Side-chain edits in a nanobody against a DUF3168 domain-containing protein

The starting design was a 120-residue nanobody that sat against loops and strands of its target, a DUF3168 domain-containing protein, using two of its binding loops, CDR2 and CDR3, and part of its framework. All structures and binding effects described here were computed, not measured.

Target sequence: MTTPILPDVEALTLKALRARLKDVRVVADLPADWDAASPLVVAHRVGGAAIDPRFADRALMDVQTWHTNRRSASRLAREVRATLVDACRTAVSDAEGSLSHFQEVTGPWSPGPGDHATLSRFIATYQLTARAAR

Starting nanobody: EVQLLESGGGEVQPGGSLRLSCAASGFTVSTNSMSWYRQAPGKQREWVSVIFKTGIAIYAESVKGRFTISRDNAKNTLYLQMSSLRAEDTAVYYCAKLLFSGRGIEADYWGQGTLVTVKP

This is the structural model for those sequences.
Amino acid sequence: MTTPILPDVEALTLKALRARLKDVRVVADLPADWDAASPLVVAHRVGGAAIDPRFADRALMDVQTWHTNRRSASRLAREVRATLVDACRTAVSDAEGSLSHFQEVTGPWSPGPGDHATLSRFIATYQLTARAAR
Amino acid sequence: EVQLLESGGGEVQPGGSLRLSCAASGFTVSTNSMSWYRQAPGKQREWVSVIFKTGIAIYAESVKGRFTISRDNAKNTLYLQMSSLRAEDTAVYYCAKLLFSGRGIEADYWGQGTLVTVKP
Repeated sequence: MTTPILPDVEALTLKALRARLKDVRVVADLPADWDAASPLVVAHRVGGAAIDPRFADRALMDVQTWHTNRRSASRLAREVRATLVDACRTAVSDAEGSLSHFQEVTGPWSPGPGDHATLSRFIATYQLTARAAR
Repeated sequence: EVQLLESGGGEVQPGGSLRLSCAASGFTVSTNSMSWYRQAPGKQREWVSVIFKTGIAIYAESVKGRFTISRDNAKNTLYLQMSSLRAEDTAVYYCAKLLFSGRGIEADYWGQGTLVTVKP
């Protein structure tokens, strides 16, 4: 028998966020056409390793929240965190498996203005575990 | 080659107005998102305003209602109209071209800056 395909933790993360966040654009990559007309959440996998490649994967997820002002960006970032906690508790799933565990690596923080910082955003890093379907 | 040349800075009384210009070459202003930053003496550079390529503009809270970003596509030039100027607006103002990437929005090209001094 072949080893099962583990679920795509990034895809499950996007699914969970899209199900809960109203009037928020949720994407894996910052779109070139984003213009602040709506708030934006960018969530993509930046690392992690399978706990066991036959059964479970633990993704390191980078999550960025973009908004037109700092207060709203902070609130959306905290809402995203709460959504992901709940998504793991309720085992948000697809045909390949489900989310199972949430760990905060770095809670939401706003980068300083630096040479490359341009807009109100918060960045967070979470470990999300997903397990294969039966 | 990309170049950005700011002009229009100078001394002004509190409550006064100035218009900054940023002449661009090597790319088209209207098809790019453009931004203004400023750096006061001894402080970190801070974002002031952006105009997205769609034409939507947003502003830092400290300048909202007083500053207006705009562009003239025929002259390939970005502007910052500043009014109701205050002492805390004293800074070197920089024009920037923004790059959208998977890692975020960053300024990939900067001008030389133009000094705005608001007298006490």

Residues are numbered sequentially along each chain, not by an antibody scheme. In CDR2, Phe52 lay against target Trp34, Asp35, Ala36 and Leu119, Thr54 and Ile56 met target Asp35, and Ile58 touched target Leu119. In CDR3, Phe100 rested on target Leu30 and Ala32, and Ile105 on target Leu30, Trp34, Trp66 and Thr118. From the framework, Trp47 covered target Thr118 and Leu119, and Tyr37 hydrogen-bonded to the backbone of target Ala117. Each variant was compared with the baseline, the best design up to that point.

Round 1 changed phenylalanine 52 to asparagine and phenylalanine 100 to leucine, replacing the rings that lay along the target loop from Leu30 to Ala36. In this binder, the pair was predicted to reduce binding, and it was dropped. The variant could not be placed reliably on the target. Lost aromatic packing was a plausible cause, though neither edit could be blamed individually.

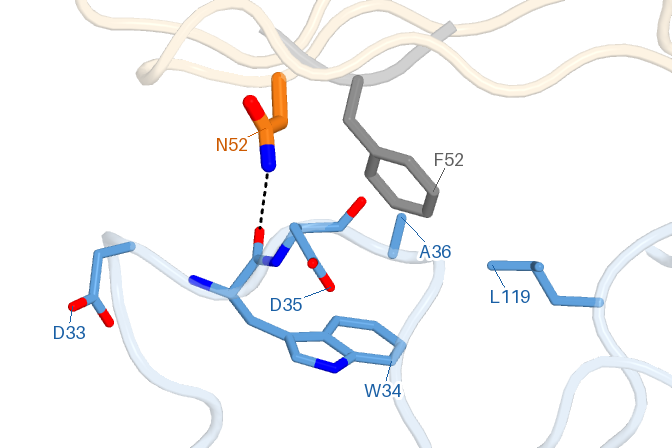
Phenylalanine 52 to asparagine, with the old side chain in gray, the new one in orange and target residues, including Trp34, Asp35 and Leu119, in blue. Throughout, dashed lines are the polar contacts of just the one model drawn; the text goes by what most predictions agree on, which may be fewer bonds.

Round 2 changed serine 101 to threonine in CDR3, where the serine only grazed target Leu30. The edit made the binder stickier in the model and entered the baseline. Thr101 made no lasting contact, but the backbone of binder Arg103 gained a hydrogen bond to target Gln64, while binder Tyr37 and Ile58 lost their starting contacts. The branched side chain may have acted indirectly by shaping the loop.

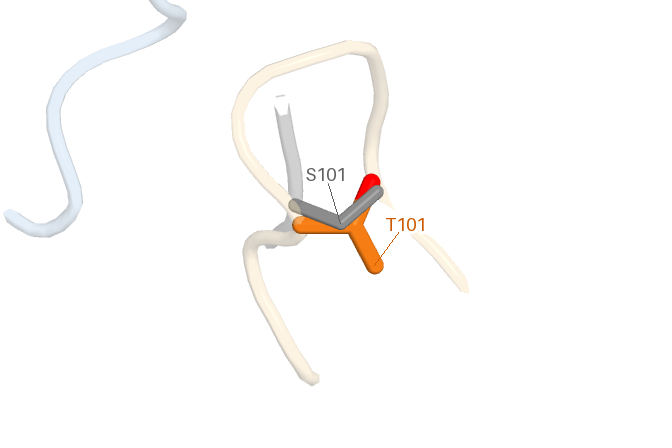
Serine 101 to threonine, with no target residue near enough to be drawn.

Round 3 changed glycine 102 to proline, at a CDR3 position whose backbone hydrogen-bonded to that of target Leu30. The variant was predicted to bind worse, so glycine stayed. No dependable structure emerged to explain this. Proline restricts the backbone, which may have been unfavorable in the loop as it then stood.

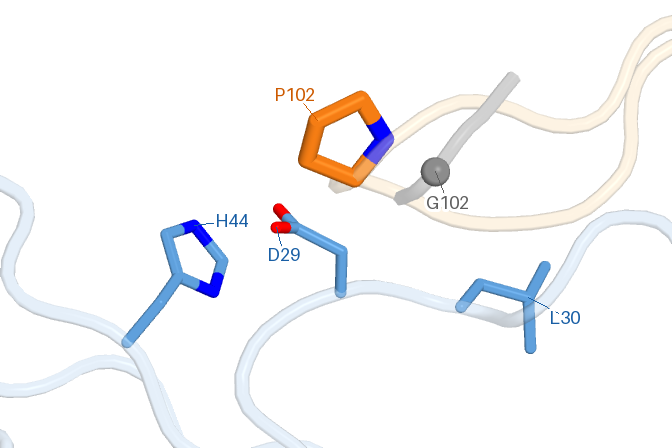
Glycine 102 to proline beside target Asp29, Leu30 and His44.

Round 4 changed isoleucine 56 to aspartate, replacing a side chain that leaned on target Asp35. The edit sharply reduced predicted binding and was discarded. The new contacts were uncertain, but repulsion between neighboring carboxylates was a likely cause.

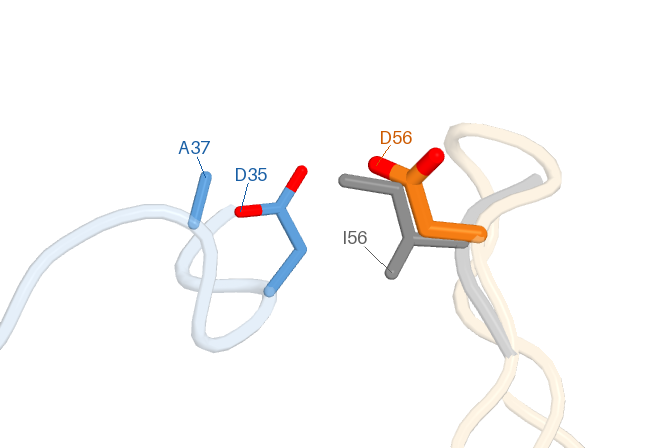
Isoleucine 56 to aspartate, overlaid on the earlier design's pose, near target Asp35 and Ala37.

Round 5 changed arginine 103 to glutamate in CDR3. The arginine lay against target His44 and hydrogen-bonded to it, while its backbone bonded to target Gln64. The modelled binder became far less sticky, and arginine was retained. No trustworthy placement was found. Glutamate is shorter and oppositely charged, so it may have lost the packing while bringing an acid near target Asp29.

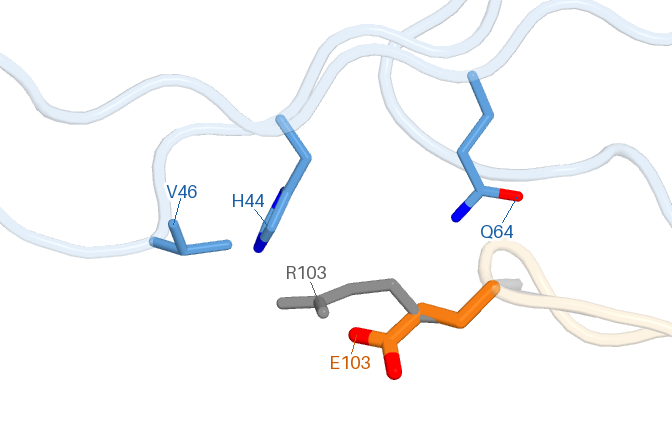
Arginine 103 to glutamate, overlaid on the earlier design's pose, with target His44, Val46 and Gln64.

Round 6 changed isoleucine 56 to arginine and glutamate 106 to isoleucine. The former residue rested on target Asp35, and the latter, in CDR3, scarcely reached target His116. This variant was predicted to bind better, and both edits were kept. Arg56 hydrogen-bonded to the backbone of target Asp35 and extended its packing to target Ala37, while Ile106 settled against target His116. These gains apparently outweighed contacts lost by binder Tyr37, Lys53 and Ile105, although the share of each edit was unknown.

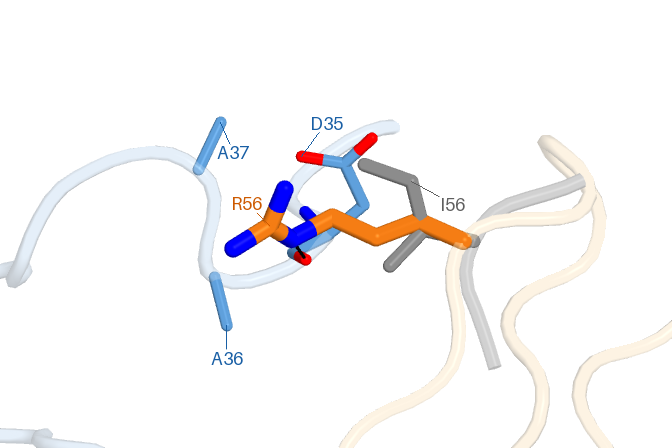
Isoleucine 56 to arginine beside target Asp35, Ala36 and Ala37.

Round 7 changed valine 50 to leucine, phenylalanine 52 to lysine and arginine 56 to histidine, all in CDR2. Val50 brushed target Leu119, Phe52 spanned the target patch from Trp34 to Leu119, and Arg56 held the backbone of target Asp35. Together the edits greatly reduced computed binding, and none was kept. The complex was too uncertain to interpret. A charged lysine on a largely nonpolar patch was a reasonable suspect, but the other edits could have contributed.

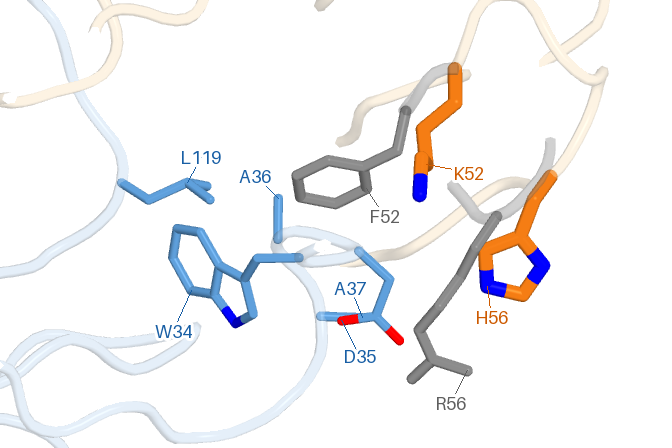
Phenylalanine 52 to lysine and arginine 56 to histidine, with target Trp34 through Ala37 and Leu119.

Round 8 changed phenylalanine 100 to leucine and alanine 107 to asparagine in CDR3. The ring covered target Leu30 and Ala32, whereas the alanine hardly met target His116. The binder was predicted to be much less sticky, and the baseline stood. Its position on the target was unresolved. Both variants containing Leu100 had now lost ground, suggesting that the ring mattered, although that edit was never made alone.

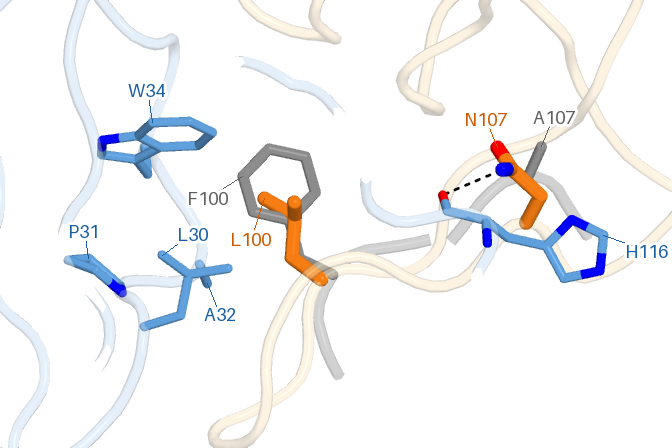
Phenylalanine 100 to leucine and alanine 107 to asparagine, with target Leu30, Ala32, Trp34 and His116.

Round 9 changed arginine 103 to tyrosine. In this baseline, the arginine formed a salt bridge with target Asp29 besides contacting target His44 and Gln64. The variant was expected to bind about equally well, so arginine stayed. Tyr103 gave up the salt bridge and the side-chain hydrogen bond but preserved the His44 packing and the backbone bond to Gln64. Binder Gly102 traded its bond to target Leu30 for bonds to target Asp29, His44 and Gln64. A large side chain against the histidine, helped by this rearrangement, seemed sufficient without a positive charge.

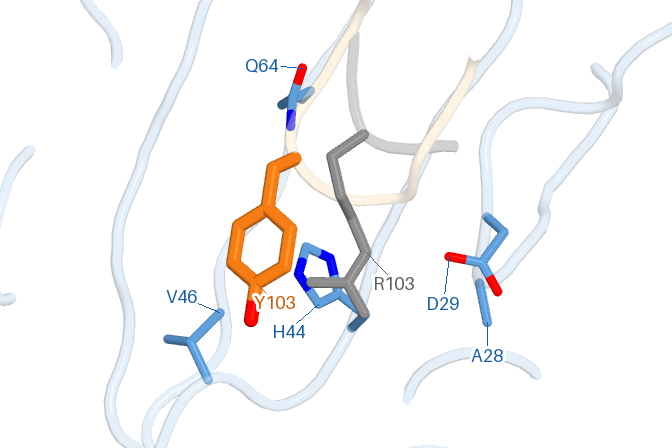
Arginine 103 to tyrosine among target Asp29, His44 and Gln64.

Round 10 changed serine 35 to asparagine, arginine 103 to asparagine and isoleucine 105 to valine. Binder Ser35, in CDR1, had no stable contact, Arg103 engaged target Asp29, His44 and Gln64, and Ile105 sat against target Leu30, Trp34 and Trp66. In this binder, the combination cut predicted binding severely and was set aside. No reliable pose resulted. Shortening two contacting CDR3 side chains probably cost packing, but the effects could not be separated.

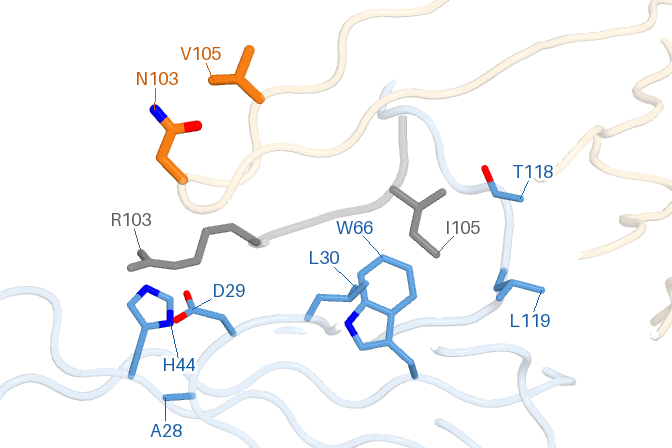
Arginine 103 to asparagine and isoleucine 105 to valine, overlaid on the earlier design's pose, with target Asp29, Leu30, His44 and Trp66.

Round 11 changed arginine 56 to serine, removing the side chain that reached target Ala37 and the backbone of target Asp35. The edit left the modelled binder less sticky and was not adopted. Ser56 bonded to the Asp35 side chain instead and fell short of Ala37. Binder Phe52 also lost target Leu119, and binder Arg103 lost its salt bridge. The new hydrogen bond apparently did not make up for these losses.

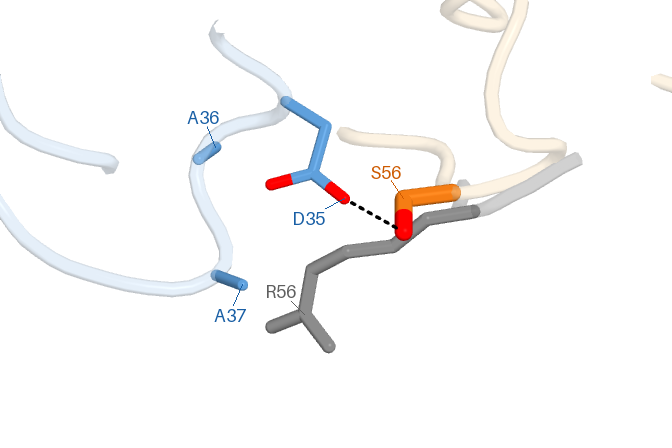
Arginine 56 to serine beside target Asp35, Ala36 and Ala37.

Round 12 changed arginine 56 to leucine, tyrosine 59 to asparagine and isoleucine 106 to asparagine. Arg56 contacted target Asp35 and Ala37, Tyr59 in CDR2 had no consistent partner, and Ile106 lay on target His116. The variant was predicted to bind worse and was dropped. Leu56 preserved the packing but could not supply the hydrogen bond, Asn106 only skimmed the histidine, and Asn59 remained unengaged. Either weakened contact could have explained the decline.

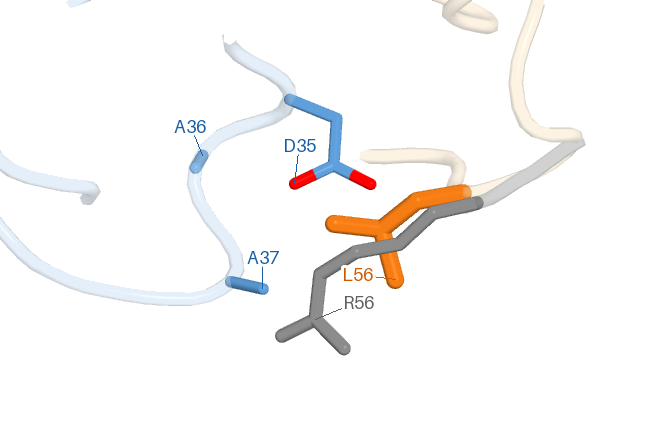
Arginine 56 to leucine beside target Asp35, Ala36 and Ala37.

Round 13 changed isoleucine 105 to threonine, at the hydrophobic cluster of target Leu30, Trp34 and Trp66. The edit reduced computed binding by a large margin, and isoleucine stayed. Thr105 made only glancing contacts. Although binder Arg103 gained a backbone bond to target Arg121, it lost its salt bridge, and binder Phe100 and Gly102 lost contacts with target Ala32 and Leu30, respectively. Ile105 therefore appeared to anchor the loop in a way that a smaller, polar residue could not.

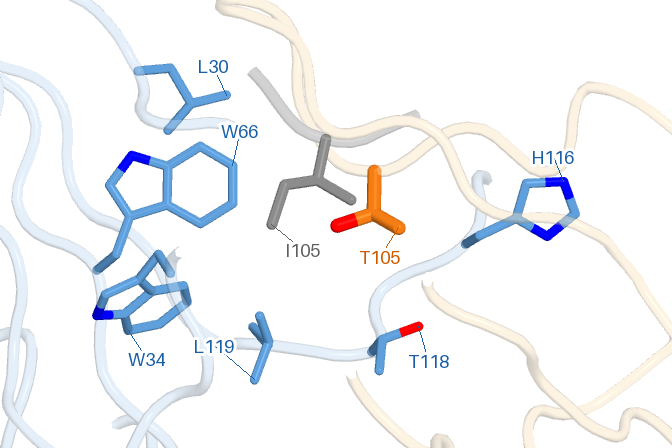
Isoleucine 105 to threonine among target Leu30, Trp34, Trp66 and Leu119.

Round 14 changed glycine 104 to aspartate in CDR3, where the glycine lightly touched target Leu30 and Trp66. The edit was predicted to make the binder stickier and was carried forward. Asp104 formed a salt bridge with target Arg121, the likely source of the gain. Unlike the acids tried at binder positions 56 and 103, this one had a positive partner close by.

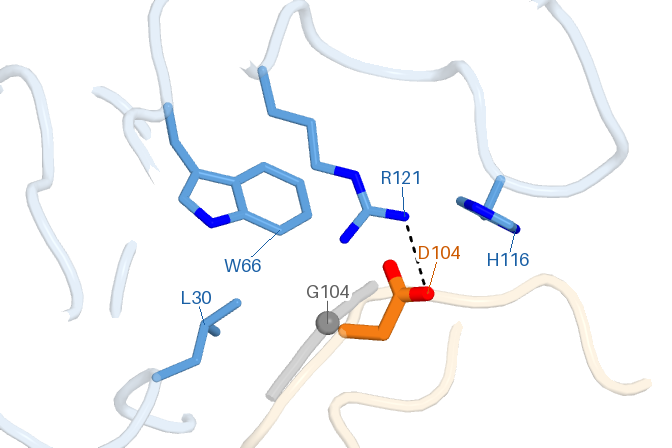
Glycine 104 to aspartate with target Leu30, Trp66, His116 and Arg121.

Round 15 changed isoleucine 105 to leucine, again at the contact with target Leu30, Trp34 and Trp66. The variant bound worse in the prediction and was not kept. Leu105 still met Trp66 and gained packing and a backbone hydrogen bond with target Ala117, but it left Leu30 and Trp34. Because the two side chains are equal in size and similarly nonpolar, the position of the branch probably made the difference.

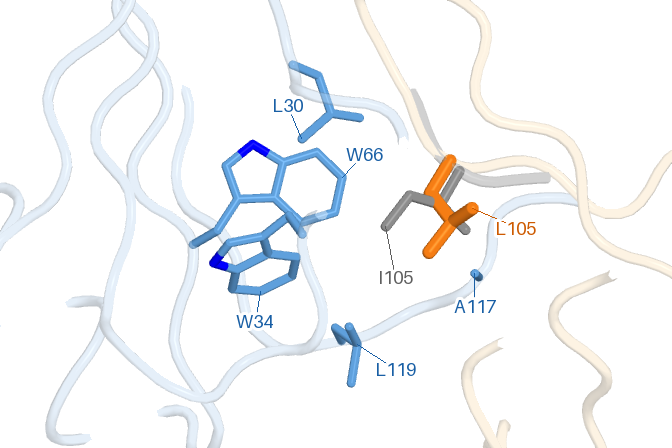
Isoleucine 105 to leucine among target Leu30, Trp34, Trp66 and Ala117.

Round 16 changed alanine 107 to glutamate, at a residue that now just reached target Asp115. In this binder, the edit left predicted binding essentially unaltered, and alanine remained. Glu107 found no steady partner, while binder Trp47 picked up a contact with target Ala117. The charge was probably tolerated because it could stay in solvent.

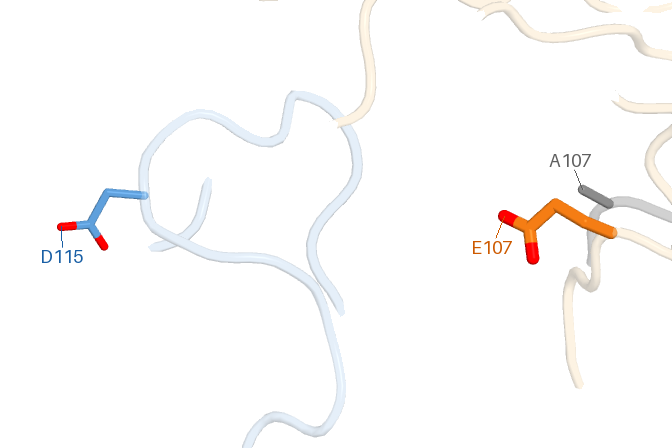
Alanine 107 to glutamate near target Asp115.

Round 17 changed threonine 54 to serine, arginine 56 to asparagine and glycine 102 to proline. Thr54 and Arg56 hydrogen-bonded to the side chain and backbone of target Asp35, respectively, and Gly102 to the backbone of target Leu30. The edits rendered the modelled binder stickier, and all were kept. Each of those bonds survived, although Asn56 no longer reached target Ala36 or Ala37. Pro102 added packing against target Asp29, binder Ile58 gained target Ala36 and Thr68, and binder Arg103 bonded to the backbone of target Ala28. Proline alone had been unfavorable in round 3, so either the altered loop now accommodated it or the accompanying edits outweighed its cost.

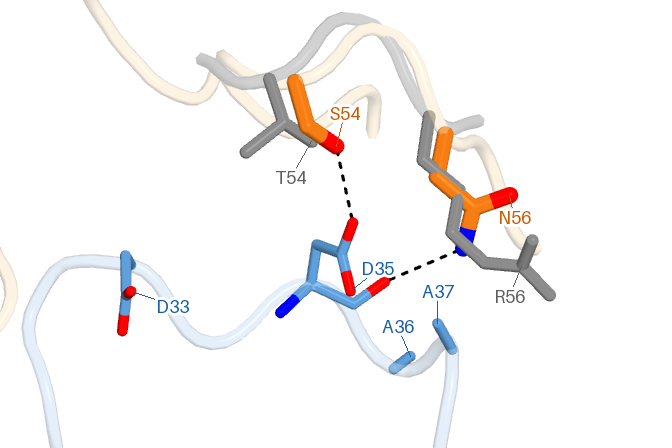
Arginine 56 to asparagine and threonine 54 to serine, with target Asp33, Asp35, Ala36 and Ala37.

The round 17 design was the best overall, with a confidently modelled interface and far better predicted binding than the start. It carried Ser54, Asn56, Thr101, Pro102, Asp104 and Ile106 in place of the starting residues.

Final nanobody: EVQLLESGGGEVQPGGSLRLSCAASGFTVSTNSMSWYRQAPGKQREWVSVIFKSGNAIYAESVKGRFTISRDNAKNTLYLQMSSLRAEDTAVYYCAKLLFTPRDIIADYWGQGTLVTVKP

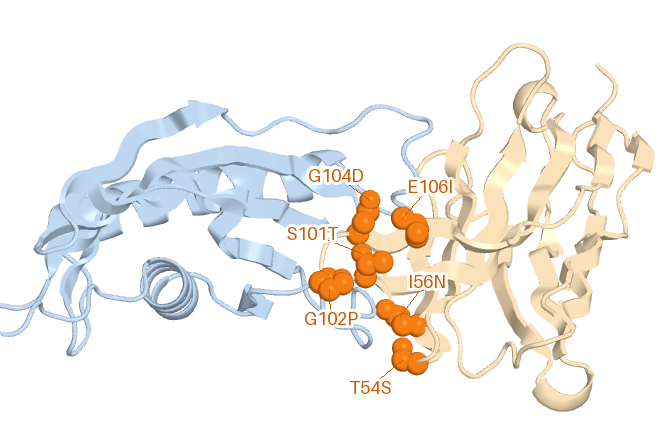
The final complex, with the target in pale blue, the binder in pale orange and side chains that differ from the start as orange spheres.

Against this target, the predictions favored a nonpolar core bordered by well-matched polar groups. The clearest preference was for isoleucine at binder position 105, against target Leu30, Trp34 and Trp66. Aromatic rings at binder positions 52 and 100, and a nonpolar residue at 106 against target His116, were also favored, though only on the evidence of combined edits. Binder Trp47 and Ile58 completed the packing around target Leu119.

At the border, the predictions favored an acid at binder position 104 facing target Arg121, and a large residue, arginine or tyrosine, at 103 against target His44. Target Asp35 was best met by a small hydroxyl residue at binder position 54 and a side chain at 56 able to bond to its backbone. Threonine was preferred to serine at binder position 101, while proline at 102 appeared in an improved design only alongside other edits. The changes to avoid, by these predictions, were acids at binder positions 56 and 103, combinations that removed either phenylalanine, and a polar or differently branched side chain at 105.